# Reading a minibinder's interface with TraB, side chain by side chain

A phenylalanine sits near the start of a helix in TraB, a conjugal transfer protein from Streptomyces. It is the only aromatic residue in the site covered by our 63-residue minibinder, which lays two helices and their connecting loop against this target.

Target sequence: MKGAGGGGGRRVSAAWDDNRYAAVQQRLKDLAATMDAISDSLQHSAKRMKQNGEEAASTAAAIARANLDSVFVELTEETSSALATAHKATKKTARSSQSLAEKAHQSQTLHQRMYQPLDQVRSGRRHRTPKPGFFNR

Starting binder: MTDLEEAQAAVAYMKRPVRKLVKALAAGIKEYGDKRYFAKAVYDLFKNVIGGDLDKLEAELNL

The two are predicted to dock like this:
């Protein structure tokens, strides 16, 4: 569907707009998909950091029971704490990637509503005289 | 991104205690006698399993 305007110039402008519209739609779709994939990967890694932190804490207890030097207990507990911090930081980054994906989806929808070519929405351009219809010359 | 920079910093910070633990275990393994195989198992856990997961996360954060 077209906006207002004349024939030849409008048709050329509409064809150019269709090419740009499709390119912007594809870029927004690719951005959203990329950010979703990054978020999923980071969520998995955040789970690994949490699990590793718990394993490190359990290992610290095992080191203490084995009567190894207390410095090993201290370093293992420090590692467990650092893994918990890495878990939290990675989880925040995953949420930020997810938020960007959501914004890309929203932008795609808004761009579609604002710029979608007329023959995909509805046409407003009237022909002068449909045979059985309303005339206005 | 502030959150990405925070995660990158946390990963870099975590490498320090992991390296110290791995080095201390490697230096002391011979001195633990009967417990040598347990110390080796702890060394392998931190160097290979936890270290491997950390390397993977670091790579993900740089992409």
């Amino acid at each position: 569907m077209k906006g207002a305007g004349g024939g030849g110039g409008r048709r050329v402008s509409a064809a150019w707009d269709d090419n740009r519209y499709a390119a912007v739609q594809q870029r927004l779709k690719d951005l959203a998909a990329t950010m979703d994939a990054i978020s999923d990967s980071l969520q998995h890694s955040a789970k690994r950091m949490k699990q590793n932190g718990e394993e490190a804490a359990s290992t610290a207890a095992a080191i203490a029971r084995a009567n190894l030097d207390s410095v090993f207990v201290e370093l293992t507990e420090e590692t467990s704490s650092a893994l918990a911090t890495a878990h939290k930081a990675t989880k925040k980054t995953a949420r930020s990637s997810q938020s960007l994906a959501e914004k890309a989806h929203q932008s795609q929808t808004l761009h579609q509503r604002m710029y979608q070519p007329l023959d995909q929405v509805r046409s407003g351009r009237r022909h002068r005289t449909p045979k059985p219809g309303f005339f206005n010359r | 991104m502030t959150d990405l920079e925070e995660a990158q910093a946390a990963v870099a910070y975590m490498k320090r205690p992991v390296r110290k633990l791995v080095k201390a275990l490697a230096a002391g393994i011979k001195e633990y006698g009967d417990k040598r195989y347990f110390a080796k198992a702890v060394y392998d856990l931190f160097k290979n399993v936890i270290g491997g997961d950390l390397d993977k996360l670091e790579a993900e954060l740089n992409l």

Every structure and every verdict on binding here comes from computation, not from experiment.

That phenylalanine, Phe72, forms a nonpolar patch with TraB's Leu68. Farther along, the site passes Ala82 and Leu83 and reaches polar residues such as Ser41 and Lys92. Each candidate makes one or more changes to the incumbent, the best binder so far, and is compared with it.

## Candidate 1: Ile50

Q: If isoleucine 50 were changed to leucine, would binding to TraB suffer?

A: Yes, predicted binding suffers. Ile50, in the binder's second helix, rests against TraB's Asn52 and Leu83, while the leucine variant cannot be placed reliably. The two side chains are similarly greasy but branch differently, so shape may matter here.

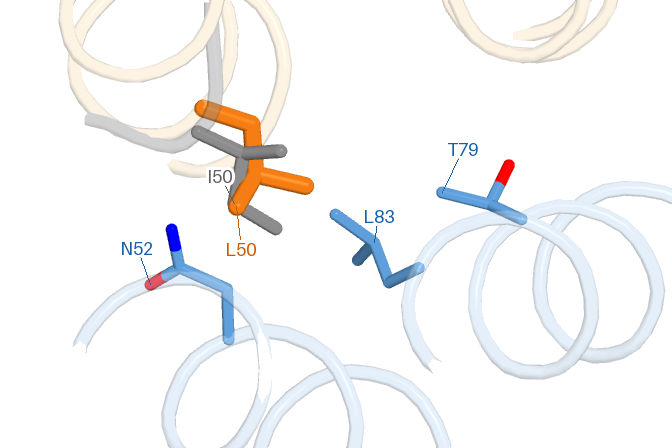
Isoleucine 50 to leucine, with the old side chain gray, the new one orange, and TraB's Asn52, Thr79 and Leu83 blue. In every panel, a dashed line is a polar contact in that particular model; the discussion ignores those that don't recur across predictions.

## Candidate 2: Phe46

Q: How does changing phenylalanine 46 to leucine affect recognition of TraB?

A: Recognition is predicted to suffer. From the second helix, the ring touches TraB's Ala56, Thr76 and Thr79, spanning two target helices. The variant's position is uncertain, but leucine plausibly lacks the breadth to bridge them.

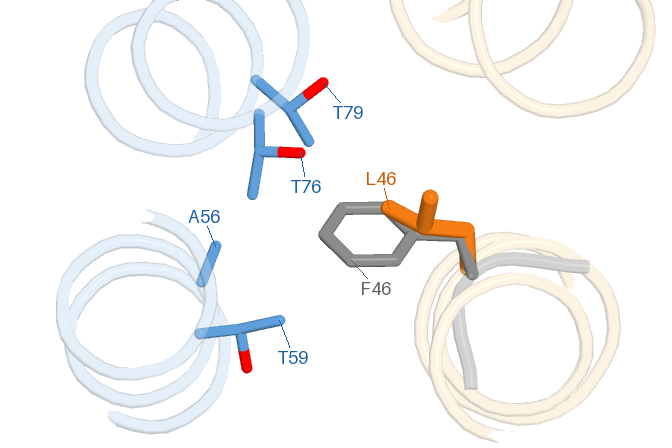
Phenylalanine 46 to leucine, beside TraB's Ala56, Thr59, Thr76 and Thr79.

## Candidate 3: Ala24

Q: With alanine 24 changed to isoleucine, would the binder lose its grip?

A: No, its modelled grip stays about the same. Either side chain reaches from the first helix to TraB's Phe72. Elsewhere, binder Leu45 picks up target Thr59, while binder Leu21 and Phe46 lose target Thr76 and Ala56, respectively. The added bulk brings no clear benefit, so alanine stays.

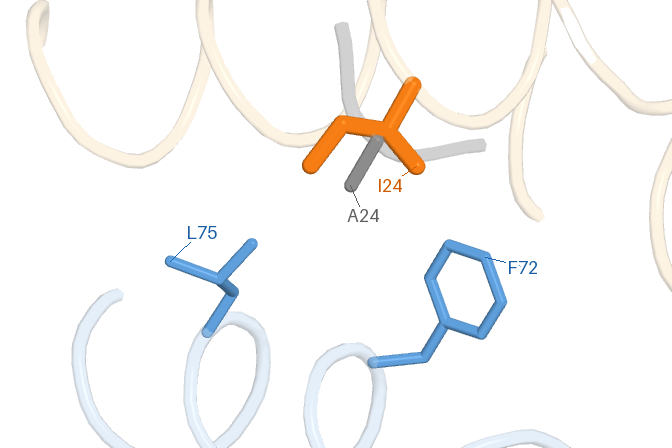
Alanine 24 to isoleucine, with TraB's Phe72 and Leu75.

## Candidate 4: Glu60

Q: How does the glutamate 60 to proline variant compare with the incumbent in affinity?

A: Its predicted affinity falls short. Glu60 hydrogen bonds to TraB's Ser41 and Ser45, and no dependable arrangement emerges for the variant. Proline cannot make those side-chain bonds, and it also lacks the backbone hydrogen that helices rely on, so it may distort the end of the second helix.

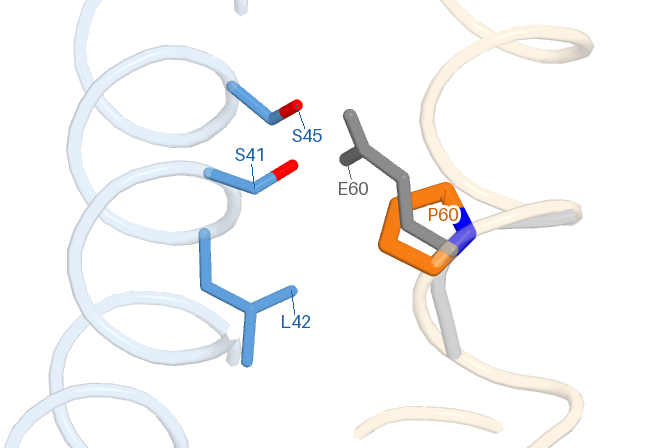
Glutamate 60 to proline, laid onto the incumbent's pose near TraB's Ser41, Leu42 and Ser45.

## Candidate 5: Ile50 and Leu57

Q: Does changing isoleucine 50 to tryptophan and leucine 57 to alanine make a poorer binder?

A: Yes, it is predicted to be poorer. In the incumbent, Ile50 meets TraB's Asn52 and Leu83, and Leu57 meets TraB's Met49. The variant's contacts are unresolved. Tryptophan could crowd its neighbours and alanine could leave a gap, but their effects cannot be separated.

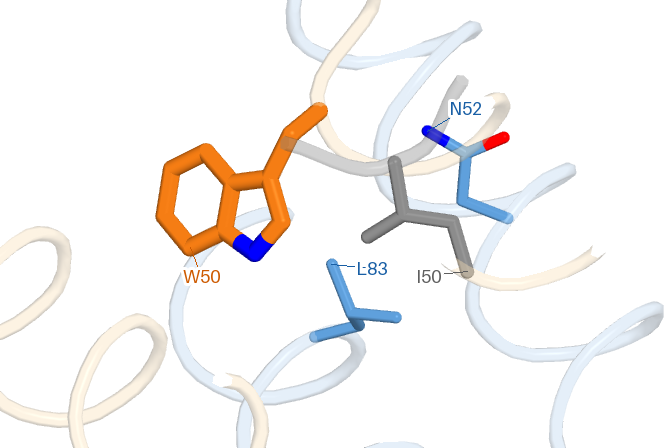
Isoleucine 50 to tryptophan, overlaid on the incumbent's pose beside TraB's Asn52 and Leu83.

## Candidate 6: Leu57

Q: Is changing leucine 57 to lysine predicted to strengthen or weaken binding?

A: It is predicted to weaken it greatly, leaving no trustworthy placement. Leucine offers TraB's Met49 a nonpolar partner on the second helix. Lysine probably brings a charge into that contact, where shedding its surrounding water would be costly.

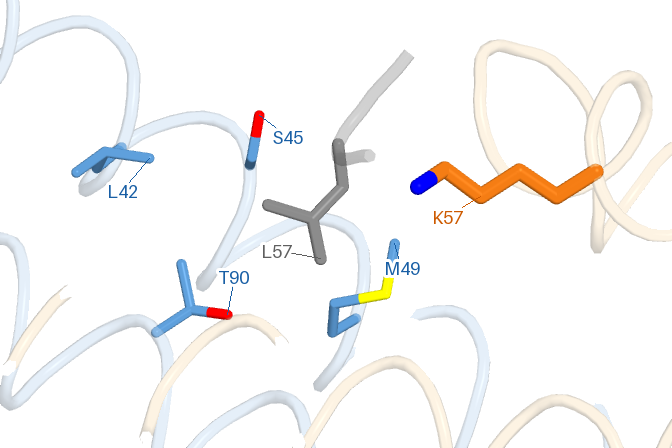
Leucine 57 to lysine, laid onto the incumbent's pose among TraB's Leu42, Ser45, Met49 and Thr90.

## Candidate 7: Lys35 and Ile50

Q: If lysine 35 were changed to serine and isoleucine 50 to leucine, would binding suffer?

A: Yes, predicted binding suffers badly. Lys35, in the binder's loop, hydrogen bonds to the backbone of TraB's Ala66 and lies against that residue and Leu68. The variant cannot be positioned with confidence. The leucine change alone does less harm, suggesting an added cost from serine, perhaps because it is too short to reach the target's loop.

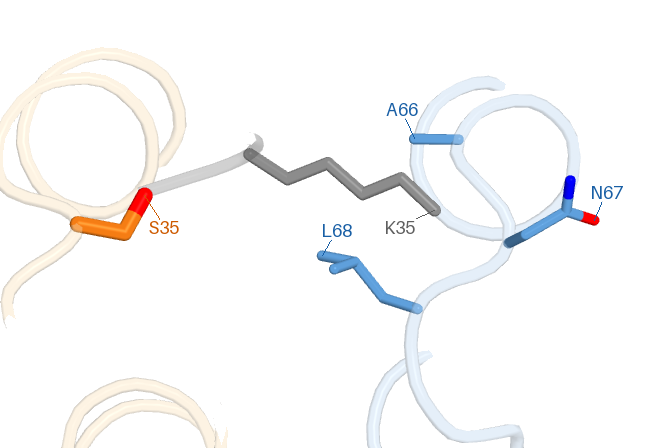
Lysine 35 to serine, overlaid on the incumbent's pose near TraB's Ala66, Asn67 and Leu68.

## Candidate 8: Met14

Q: What does changing methionine 14 to aspartate do to recognition?

A: Computed recognition drops sharply. Met14, in the first helix, leans on TraB's Ala82 and Leu83. There is no reliable picture of the variant, but those nonpolar side chains offer nothing to balance a negative charge, which likely explains the loss.

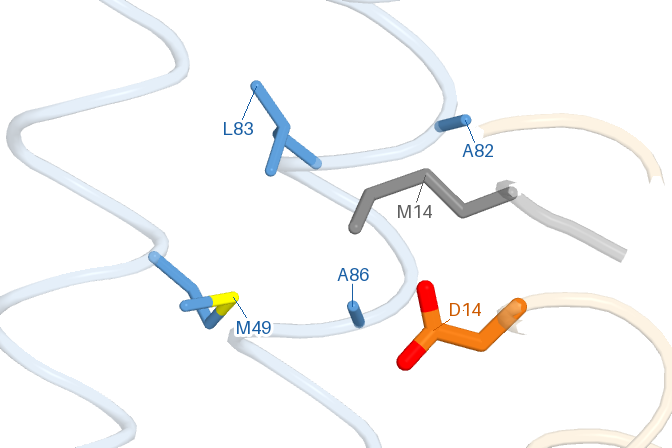
Methionine 14 to aspartate, laid onto the incumbent's pose by TraB's Met49, Ala82, Leu83 and Ala86.

## Candidate 9: Asp3 and Asp53

Q: Would changing aspartate 3 to tyrosine and aspartate 53 to tyrosine loosen the binder's grip?

A: Yes, its grip is expected to loosen. Binder Asp3 touches TraB's Lys92 and hydrogen bonds with its Thr93 and Ser96. Binder Asp53 makes a salt bridge, a pairing of opposite charges, with target Arg48 and a hydrogen bond to target Asn52. Bulky, neutral rings may suit these polar spots poorly, though their placement is unclear and either could be responsible.

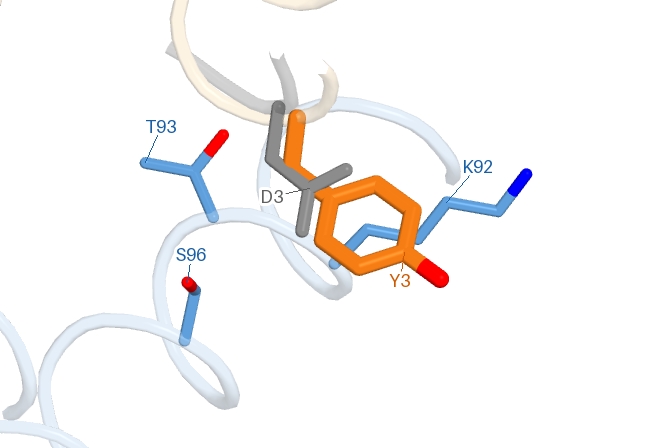
Aspartate 3 to tyrosine, with TraB's Lys92, Thr93 and Ser96.

## Candidate 10: Ala39

Q: How does the affinity of the alanine 39 to leucine variant compare with the incumbent's?

A: It is predicted to outperform the incumbent by a wide margin, and takes its place. Ala39, in the second helix, has no consistent target contact, whereas leucine reaches TraB's Leu68. Covering more of that greasy loop residue probably drives the gain. Binder Phe46 also picks up target Thr59, while binder Leu21 and Val42 lose target Phe72 and Ile63, respectively.

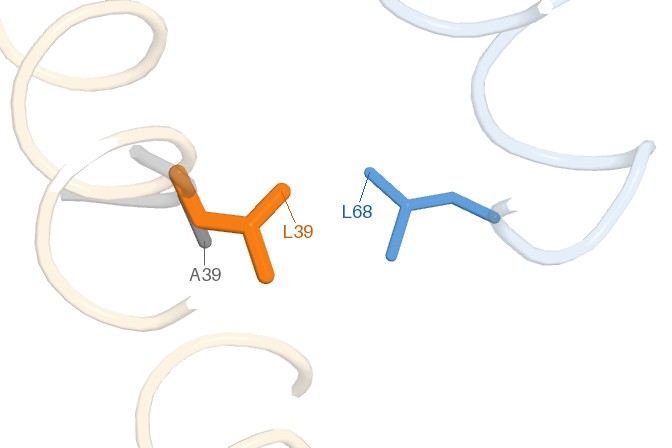
Alanine 39 to leucine, beside TraB's Leu68.

## Candidate 11: Pro17 and Val49

Q: Does changing proline 17 to lysine and valine 49 to lysine give a poorer binder?

A: No, it gives a better one in the prediction, and both lysines carry forward. Pro17 simply rests against TraB's Glu78, while Lys17 forms a salt bridge with it. Val49 only grazes TraB's Arg48, while Lys49 pairs with target Glu55 and hydrogen bonds to target Asn52.

Both lysines thus meet opposite charges, and removing proline may also steady the first helix. Neither change can be credited alone.

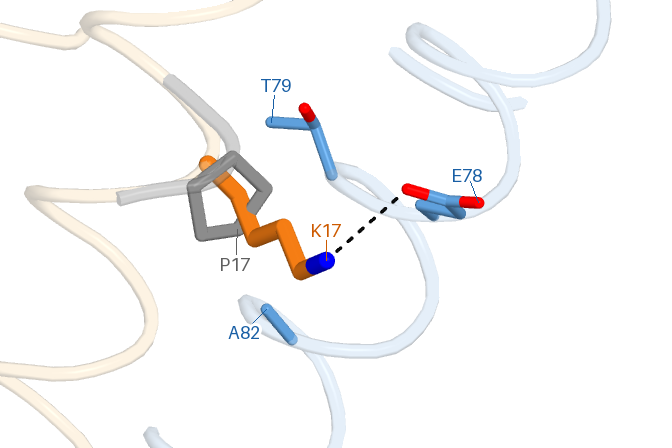
Proline 17 to lysine, with TraB's Glu78, Thr79 and Ala82.

## Candidate 12: Lys49

Q: Should changing lysine 49 to arginine strengthen or weaken binding?

A: Neither; predicted binding stays about the same, and lysine remains. Arginine keeps the salt bridge to TraB's Glu55 but drops the hydrogen bond to its Asn52, while binder Leu57 gains target Thr90. Either positive side chain seems to serve.

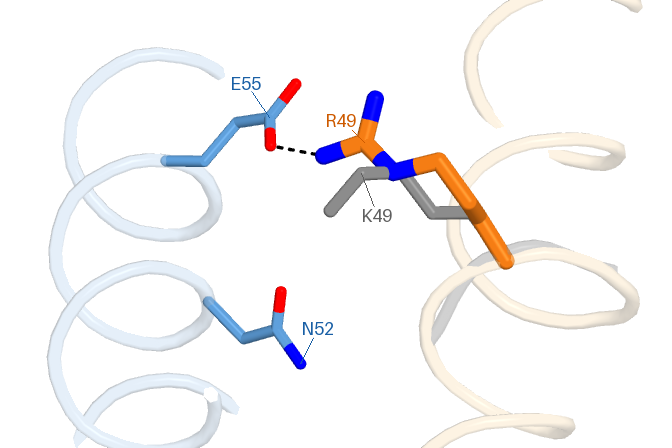
Lysine 49 to arginine, beside TraB's Asn52 and Glu55.

## Candidate 13: Asp3

Q: If aspartate 3 were changed to serine, would binding suffer?

A: No, it is predicted to hold steady, so the incumbent stands. Serine gives up the incumbent's salt bridge to TraB's Lys92 but still touches that residue. It also keeps the backbone hydrogen bond to target Thr93 and the bond to target Ser96, suggesting that a small polar residue is enough.

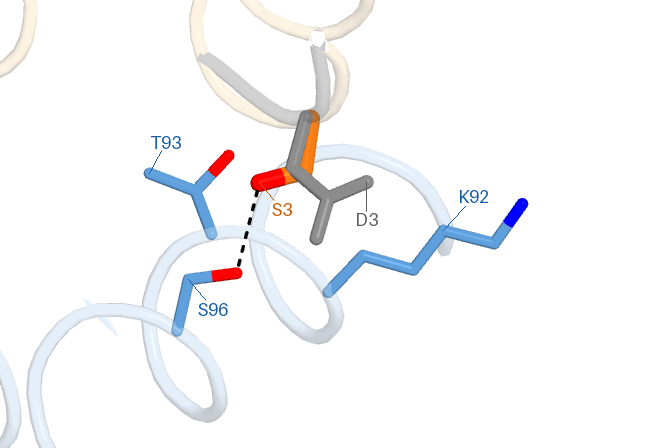
Aspartate 3 to serine, near TraB's Lys92, Thr93 and Ser96.

## Candidate 14: Val18

Q: What is the effect of changing valine 18 to serine on recognition?

A: Modelled recognition looks essentially the same, and valine stays. Both residues merely brush TraB's Thr79 from the first helix, which may explain the indifference. Some packing shifts elsewhere, with binder Met14 losing target Met49 and Ala86, and binder Ala10 gaining target Thr85.

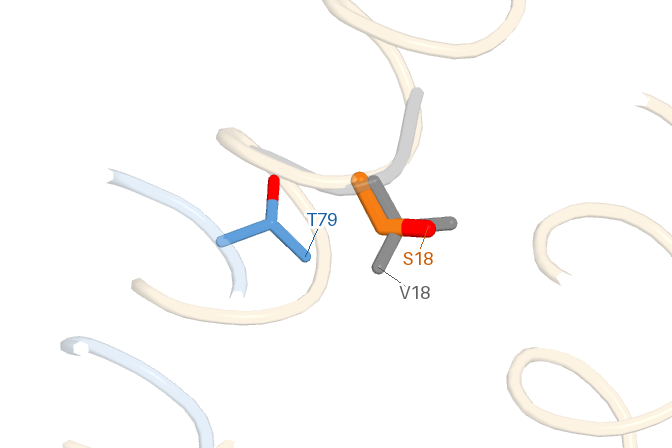
Valine 18 to serine, next to TraB's Thr79.

## Candidate 15: Met14

Q: With methionine 14 changed to alanine, would the binder lose its grip?

A: No, its predicted grip tightens, making this the incumbent. Met14 touches TraB's Met49, Ala82, Leu83 and Ala86, of which alanine keeps only Ala82. However, binder Ala10, Lys17 and Leu54 gain target Thr85, Thr79 and Met49, respectively.

A small, helix-friendly residue may let its neighbours settle closer. Aspartate's poor showing here therefore probably reflects its charge more than its shortness.

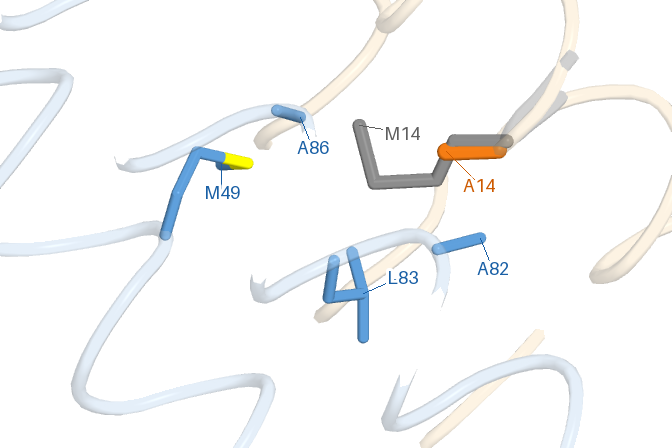
Methionine 14 to alanine, among TraB's Met49, Ala82, Leu83 and Ala86.

## Candidate 16: Tyr13 and Glu60

Q: How does affinity compare with the incumbent's after changing tyrosine 13 to valine and glutamate 60 to isoleucine?

A: Predicted affinity is a close match, and neither change is kept. Tyr13 lies against TraB's Ala82, which valine scarcely reaches. Ile60 trades hydrogen bonds with target Ser41 and Ser45 for packing against target Ser41 and Leu42. The changes could offset each other, but the result hints that proline's trouble at position 60 lies in the backbone.

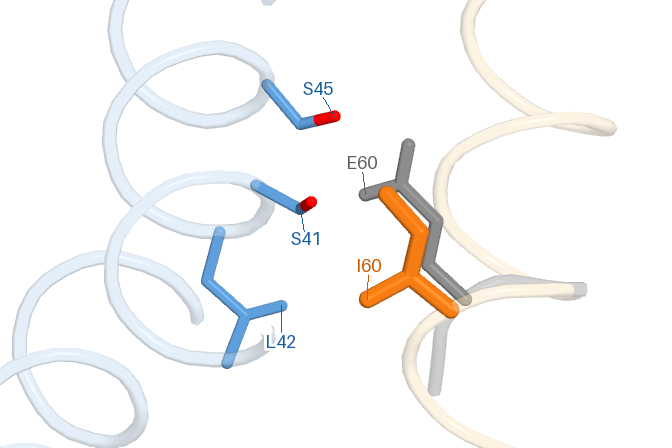
Glutamate 60 to isoleucine, with TraB's Ser41, Leu42 and Ser45.

## Candidate 17: Leu39

Q: Is the leucine 39 to methionine variant a poorer binder than the incumbent?

A: No, it is computed to be about equivalent, so leucine stays. Methionine retains the contact with TraB's Leu68 and extends to its Phe72. Nonpolar cover for Leu68 appears to be what counts, since the extra reach brings no clear gain.

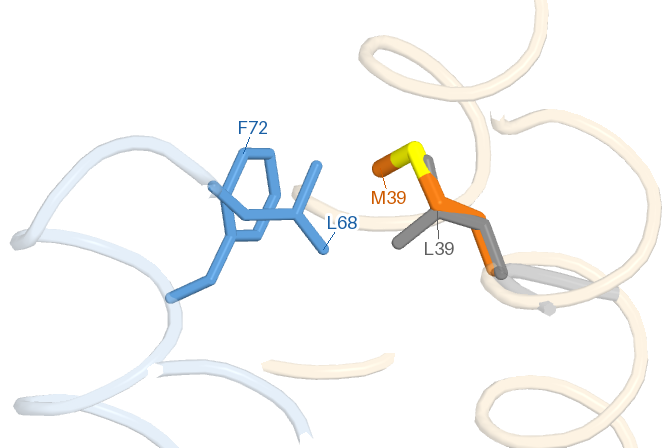
Leucine 39 to methionine, beside TraB's Leu68 and Phe72.

## Candidate 18: Tyr32

Q: Is changing tyrosine 32 to phenylalanine expected to strengthen or weaken binding?

A: Neither; predicted binding is about level, and tyrosine remains. From the binder's loop, both rings sit against TraB's Leu68 and Phe72, and phenylalanine also touches target Asp69. Tyrosine's hydroxyl therefore seems dispensable.

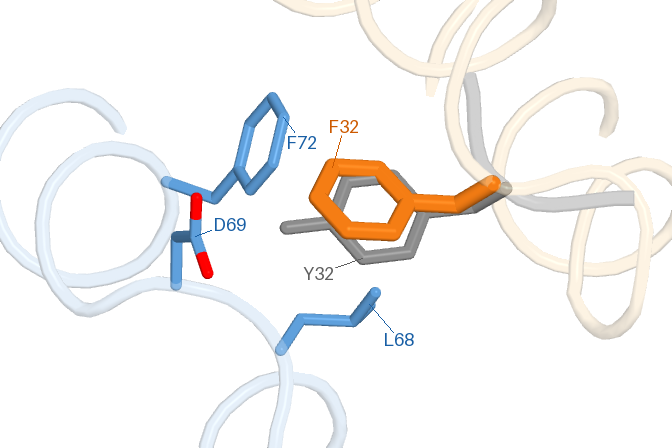
Tyrosine 32 to phenylalanine, near TraB's Leu68, Asp69 and Phe72.

## What TraB wants from a binder

The best design overall is candidate 15, predicted to bind far better than the start. It carries methionine 14 to alanine, proline 17 to lysine, alanine 39 to leucine and valine 49 to lysine.

Final binder: MTDLEEAQAAVAYAKRKVRKLVKALAAGIKEYGDKRYFLKAVYDLFKNKIGGDLDKLEAELNL

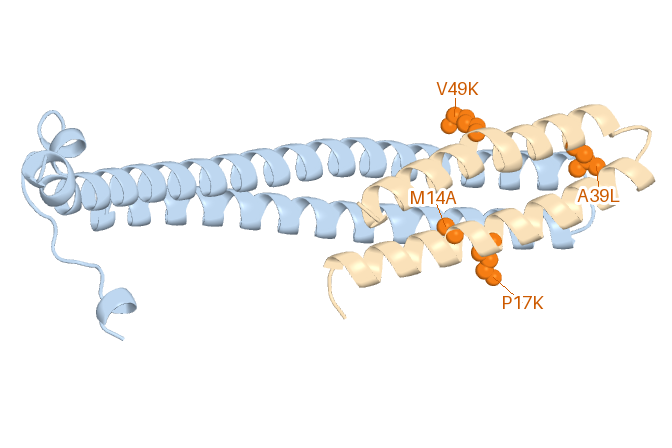
The whole final complex, with TraB pale blue, the binder pale orange, and side chains that differ from the start as orange spheres.

The predictions favor nonpolar cover for TraB's Leu68 and Phe72, with leucine or methionine at binder position 39 and either aromatic ring tested at 32. Along the binder's second helix, they favor keeping Phe46, Ile50 and Leu57, while position 14 does best with a small alanine.

Around that core, they favor positive side chains at binder positions 17 and 49, introduced only as a pair, facing TraB's Glu78 and Glu55. The binder's Lys35 and Asp53 look worth keeping, though that evidence also comes from paired changes. Positions 3, 18 and 24 allow some latitude.

The predictions argue against charge at binder positions 14 and 57, proline at 60, and tyrosines at both 3 and 53. They also disfavor leucine at 46 or 50, where a greasy side chain apparently needs a matching shape as well.